# Designing a minibinder against a CheW-like domain

The target is a CheW-like domain-containing protein from Clostridia, possibly a single domain of it: MQFVIFKLGEEHFAVETDKILSINDMMTITRVPKAPDYIKGLINLRGSIKSLVDVNLLLNIESKRQQNNIIILKVDEEEIGISVDEVEEVIDIDEDKLQRLETHNTEAYIKGVIELEEKLLTVIDIEKLLNY

The starting design is a 65-residue minibinder: GAEEEFKEKLKEIEEKGSVTEEDLRELQEKFQKIEEEAKDNEEDEDVIGAFGYVLFNLMEELRNQ

Predicted starting complex, target first:
Amino acid sequence: MQFVIFKLGEEHFAVETDKILSINDMMTITRVPKAPDYIKGLINLRGSIKSLVDVNLLLNIESKRQQNNIIILKVDEEEIGISVDEVEEVIDIDEDKLQRLETHNTEAYIKGVIELEEKLLTVIDIEKLLNY
Amino acid sequence: GAEEEFKEKLKEIEEKGSVTEEDLRELQEKFQKIEEEAKDNEEDEDVIGAFGYVLFNLMEELRNQ
């Protein structure tokens, strides 16, 4: 399985690459003040307008870091951007290294964890997270 | 102008009662013209935000259809 690893605050997260269309540097955002607070606004990616979601706000993660990256995701038939503090790397992981969590004890959008050397990756079901 | 074109397309969508991907592409093109015209005349953030909100809501409507 292949994942993109990104940071929100001091925490590390992973999303499967088959959900990812592109990774971009932060760009100009058109504010939409009447939209829900977790909507950062609209972005123009090569002539296509996308909604940009602030994942820190969706996950209630307080971060003082600057959000430096946008990940463009394909969710069903829609393309949605998410803003993250930093994209770190792309890794290949054997499926049996994903430690699946029981959903009655965790948020529904958490698939499980991957334990690396000195960090823990939280694997996100991006379709469930963005079904807000 | 670009604002009038956006409003005309919006009225068309409202009259038929649903939004398609093609409708959104047309609105996005007209929204980009609105943004470009605002850059030329000093940004009016409130006006751009209002058209942006309409576009955002229609994008959400298509997502949920």

The site centres on a hydrophobic surface, made of target strand residues L42 and I49 and loop residues V32, A35, P36 and I39. Binder helix 2 lays F31 against it, while Q28, Q32 and E35 form hydrogen bonds nearby. Helix 3 adds Y53, L55, F56 and M59, and its R63 pairs with target E78. All structures and outcomes here are computed, not measured. Mutations are always in the binder, and target residues are labelled as such.

1. L55->K/F56->N ranks far worse than the starting design. L55 rests on target I49 and F56 on target A35, P36 and I39, whereas the mutant has no reliable placement. Charged and polar side chains probably suit this greasy surface poorly, though the two effects cannot be separated.

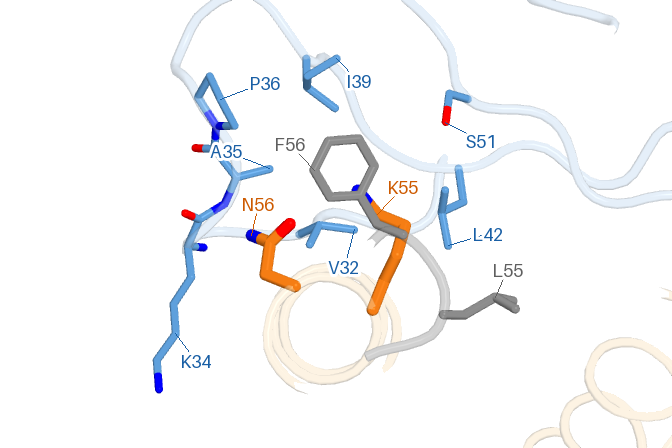
L55->K/F56->N on the earlier pose near target A35, P36, I39 and L42, with old side chains gray, new ones orange and target residues blue. In every panel, a dashed line is a polar contact in that particular model; some don't hold up in repeat predictions, and the text doesn't count them.

2. F56->N/E60->W also ranks far worse than the start. E60 only grazes target Y132, and where the new side chains would sit is uncertain. Losing the F56 ring from the target loop is a plausible cause shared with the first mutant, but neither isolates it.

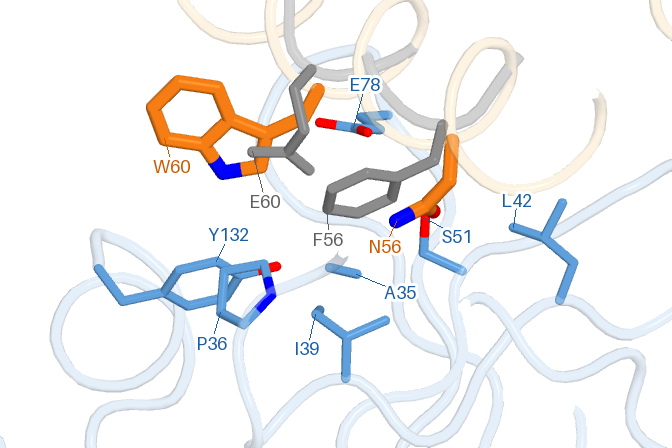
F56->N/E60->W on the earlier pose, with target P36, I39, E78 and Y132.

3. With E21->D, the design ranks worse. This helix 2 residue keeps its charge and shortens by one carbon. E21 has no lasting contact with the target and the mutant cannot be placed with confidence, so the contacts offer no explanation.

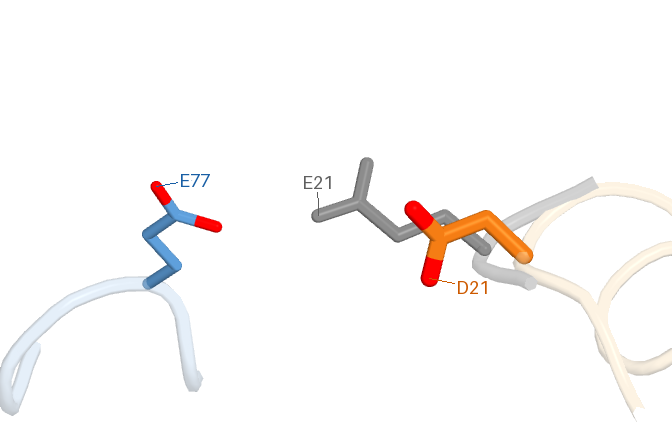
E21->D, shown with target E77.

4. E45->Q ranks worse than the running best. On helix 3, E45 brushes target R31, and the neutral amide leaves the binding geometry unsettled. A weak attraction between opposite charges may have been lost.

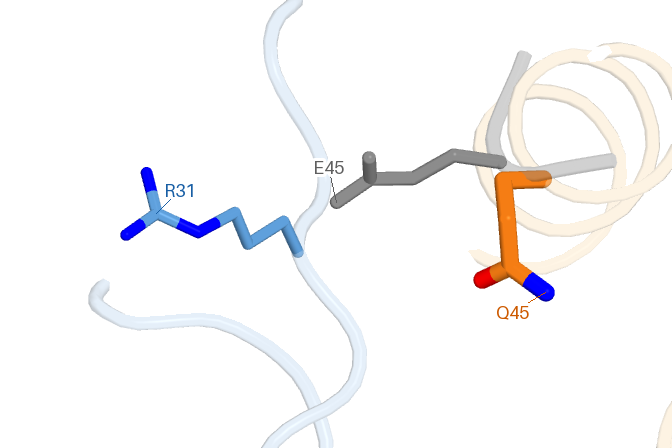
E45->Q on the earlier pose, with target R31.

5. The Y53->W mutant ranks worse. Tyrosine lies against target V32, K34 and A35, while no dependable arrangement emerges for tryptophan. Perhaps the larger ring fits less easily along this loop.

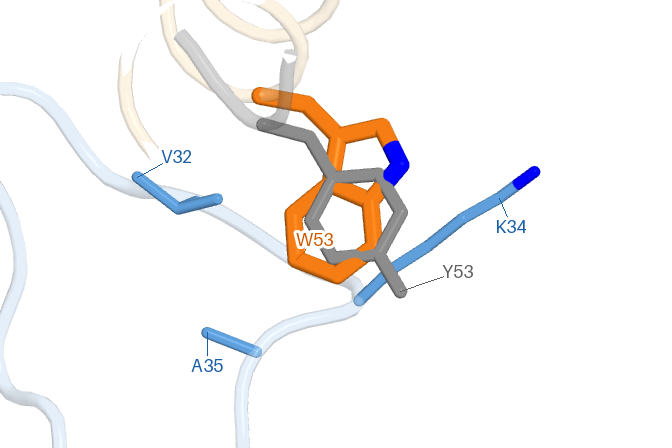
Y53->W beside target V32, K34 and A35.

6. E3->M yields a worse ranking. It swaps a charged side chain for a hydrophobic one on helix 1, where E3 makes no consistent target contact. The mutant's placement is uncertain, and the interface does not account for the result.

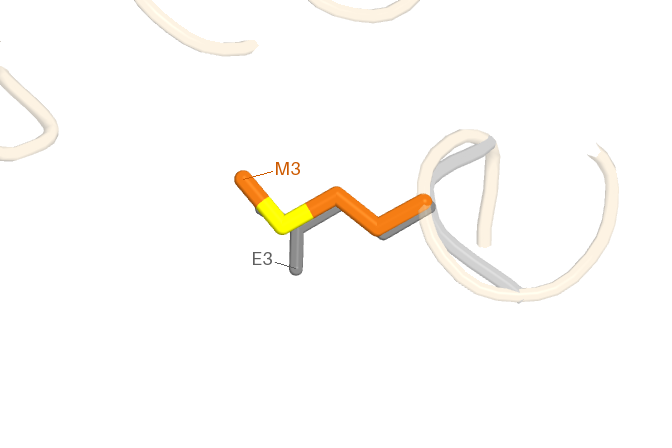
E3->M on the earlier pose, with no target residue near enough to draw.

7. Together, E60->R/R63->W rank far worse. R63 forms a salt bridge with target E78 and a hydrogen bond to the backbone of target L130, while E60 skims target Y132. The mutant has no trustworthy pose. Tryptophan cannot supply the salt bridge, and arginine at 60 apparently does not compensate, or does harm of its own.

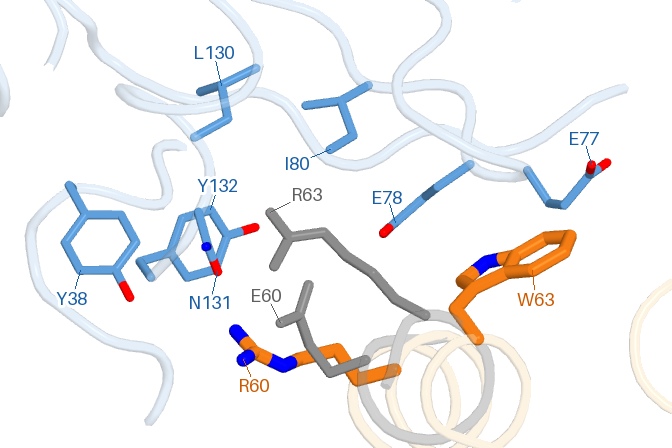
E60->R/R63->W with target E77, E78, L130 and Y132.

8. I48->Y ranks worse, so the starting design is still the running best. I48, on helix 3, lightly touches target T30, and the tyrosine's position is unresolved. A bulky ring may crowd this edge of the interface.

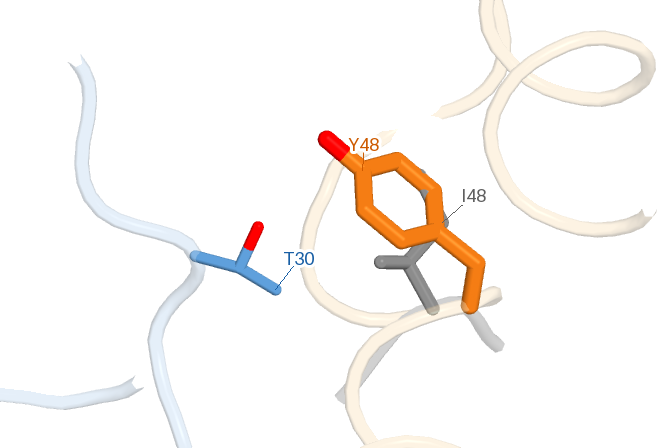
I48->Y next to target T30.

9. E21->K/F56->W ranks better and becomes the running best. W56 keeps phenylalanine's contacts with target A35, P36 and I39 and extends to target L42. K21 just reaches target E77, where E21 had no regular partner. Elsewhere, R63 loses its hydrogen bond to target L130, and Q32 gains packing against target I49. Broader hydrophobic cover and a complementary charge could both help, so neither mutation takes sole credit.

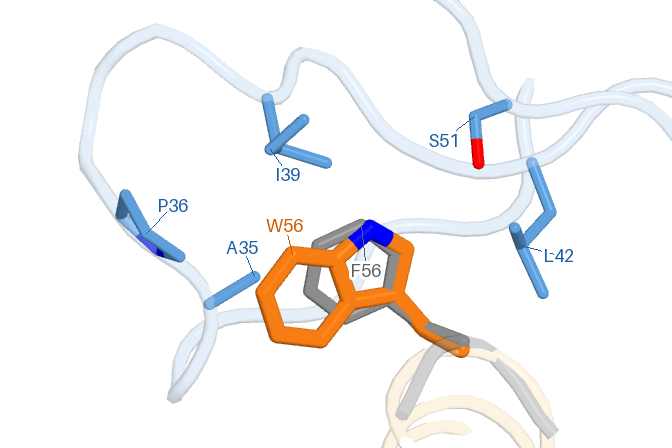
F56->W among target A35, P36, I39 and L42.

10. L55->G/R63->Q ranks far below the running best. Glycine removes the side chain that covers target I49 and tends to loosen a helix. Glutamine removes the charge of R63, which pairs with target E78 and leans on target Y132. Either loss could matter, and the mutant finds no convincing pose.

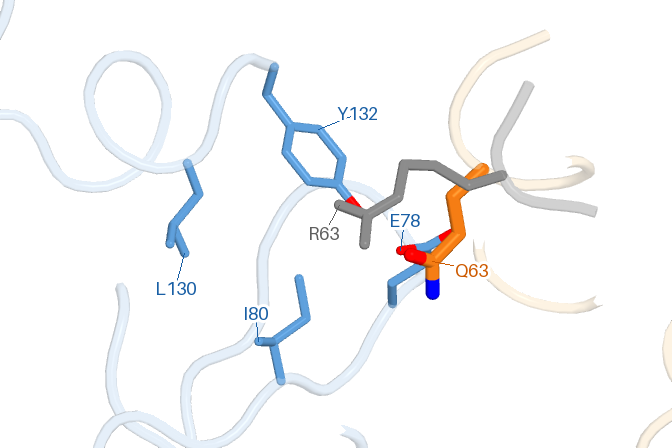
R63->Q on the earlier pose, with target E78, L130 and Y132.

11. Q32->I ranks better and is carried forward. Glutamine hydrogen-bonds to the backbone of target G47 and touches target I49. Isoleucine gives up that bond but nestles against target N44, G47 and I49, and neighbouring F31 now meets target I49 too. Nonpolar packing seems worth more at this helix 2 position than a hydrogen bond that water could also supply.

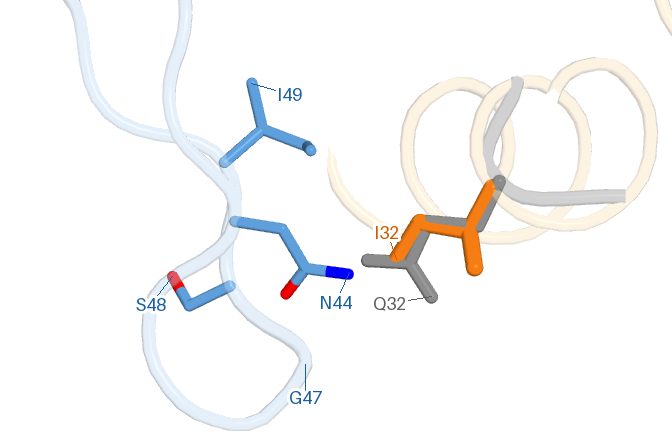
Q32->I with target N44, G47, S48 and I49.

12. For F31->Y/R63->G, the ranking is far worse. F31 sits against target T30, L42 and I49, and R63 against target E78 and Y132, but neither replacement can be located reliably. Burying a hydroxyl among hydrophobic residues may be costly, as may deleting the arginine side chain.

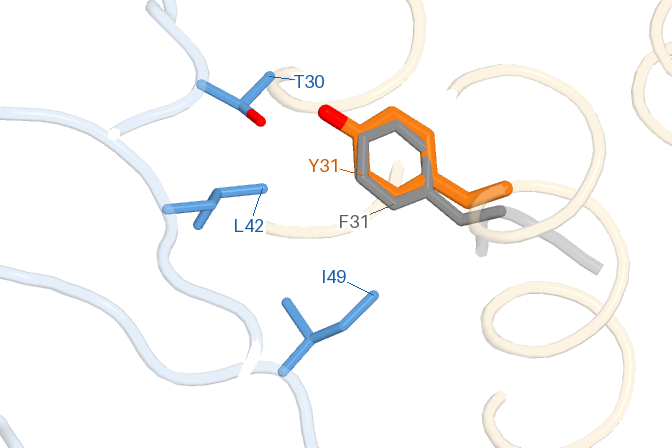
F31->Y beside target T30, L42 and I49.

13. R25->K/R63->K ranks about level with the running best and is not kept. Neither residue at 25 holds a target contact. K63 lies against target E78 and Y132 as arginine does, with a salt bridge to the former and a hydrogen bond to the latter that R63 lacks in the current model. Lysine looks like an adequate substitute, although these bonds bring no net gain.

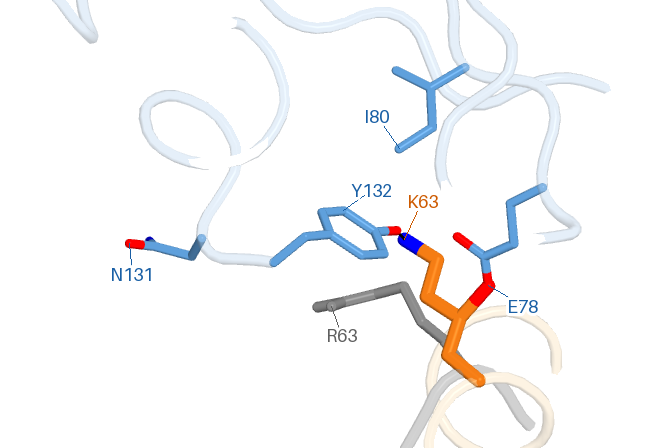
R63->K with target E78, N131 and Y132.

14. E35->K/R63->Q comes out ranked far worse. E35 hydrogen-bonds to target T30, and lysine cannot take over as an acceptor. Glutamine again removes the positive charge beside target E78. With the mutant's pose in doubt, either change or both could be responsible.

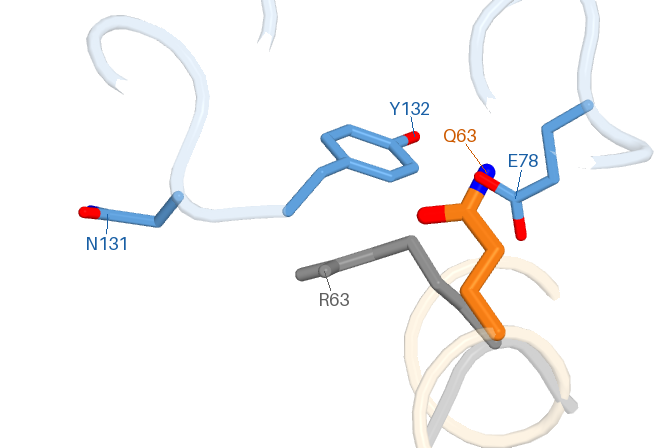
R63->Q on the earlier pose, with target E78, N131 and Y132.

15. The M59->N/R63->E mutant ranks far worse. M59 spans target I49 and K50, a surface that the shorter, polar asparagine probably covers poorly. Glutamate at 63 would be expected to repel target E78. Both explanations are inferences, since the mutant has no well-defined placement.

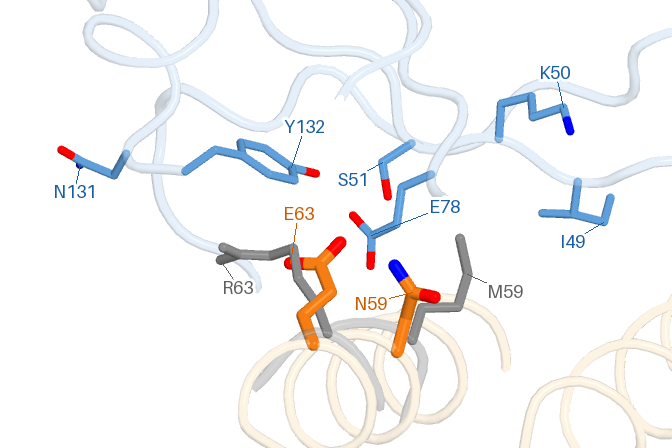
M59->N/R63->E on the earlier pose, with target I49, K50, E78 and Y132.

16. R25->K alone leaves the ranking essentially unchanged, and the running best retains arginine. This helix 2 position engages no target residue steadily, before or after. The result suggests that R63->K was itself roughly neutral in mutant 13.

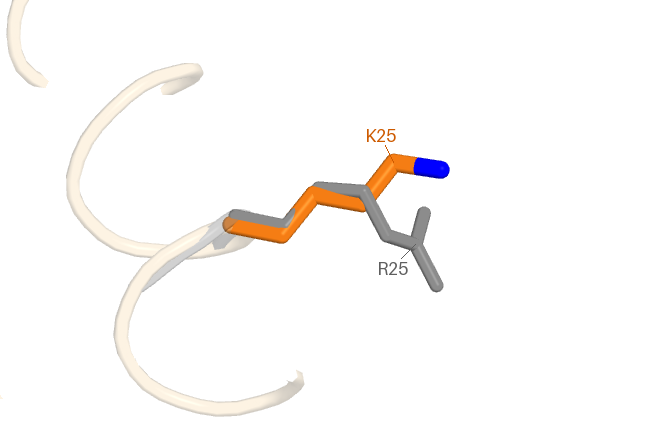
R25->K, with no target residue near enough to draw.

17. G52->A/V54->G ranks better, and both mutations are kept. G52 grazes target V32 and L42, and alanine extends this light contact to target T30 and R31. Position 54 has no stable target contact in either form. Nearby, L55 gains target L42 and W56 gains target V32, while Y53 lets go of target A35. The added methyl may fill a small gap and help helix 3 settle, but its effect is not separated from that of V54->G.

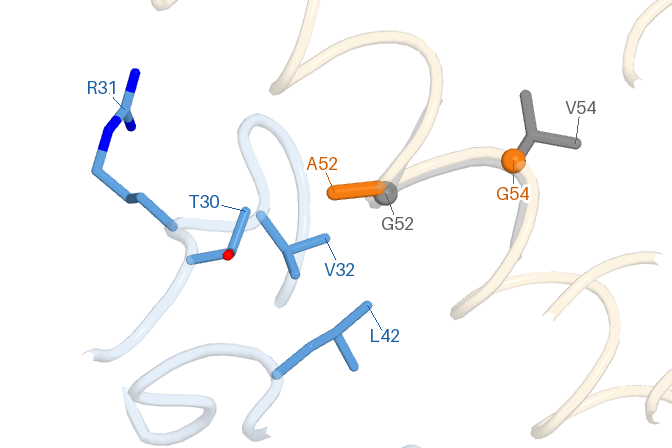
G52->A/V54->G with target T30, R31, V32 and L42.

The overall best is mutant 17, which carries E21->K/Q32->I/G52->A/V54->G/F56->W and ranks far better than the start. Its interface is confidently predicted and includes salt bridges from K21 to target E77 and from R63 to target E78.

Its sequence is: GAEEEFKEKLKEIEEKGSVTKEDLRELQEKFIKIEEEAKDNEEDEDVIGAFAYGLWNLMEELRNQ

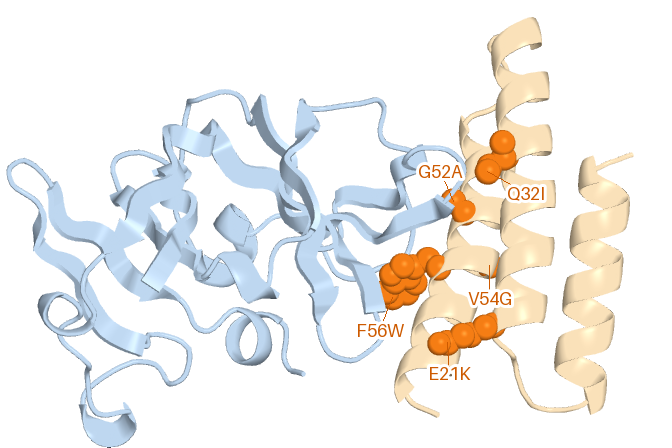
The whole final complex, with the target pale blue, the binder pale orange and side chains that differ from the start as orange spheres.

The predictions favor a binder with a continuous hydrophobic face. F31, I32, L55 and M59 cover the strands around target L42 and I49, with isoleucine preferred to glutamine at 32. Y53 and W56 lay aromatic rings along the loop from target V32 to I39, with a small alanine at 52 alongside. Around this core, Q28 hydrogen-bonds to the backbone of target I49 and E35 to target T30. Positive side chains, lysine at 21 and arginine or lysine at 63, face target E77 and E78. Support for K21, A52, G54 and W56 comes only from paired mutations.

The predictions disfavor polar or charged replacements at 55, 56 and 59, glycine at 55, tyrosine at 31, lysine at 35 and loss of the positive charge at 63, again judged only in pairs. Single mutations argue against tyrosine at 48, tryptophan at 53 and glutamine at 45, and, for reasons the contacts leave open, against aspartate at 21 and methionine at 3.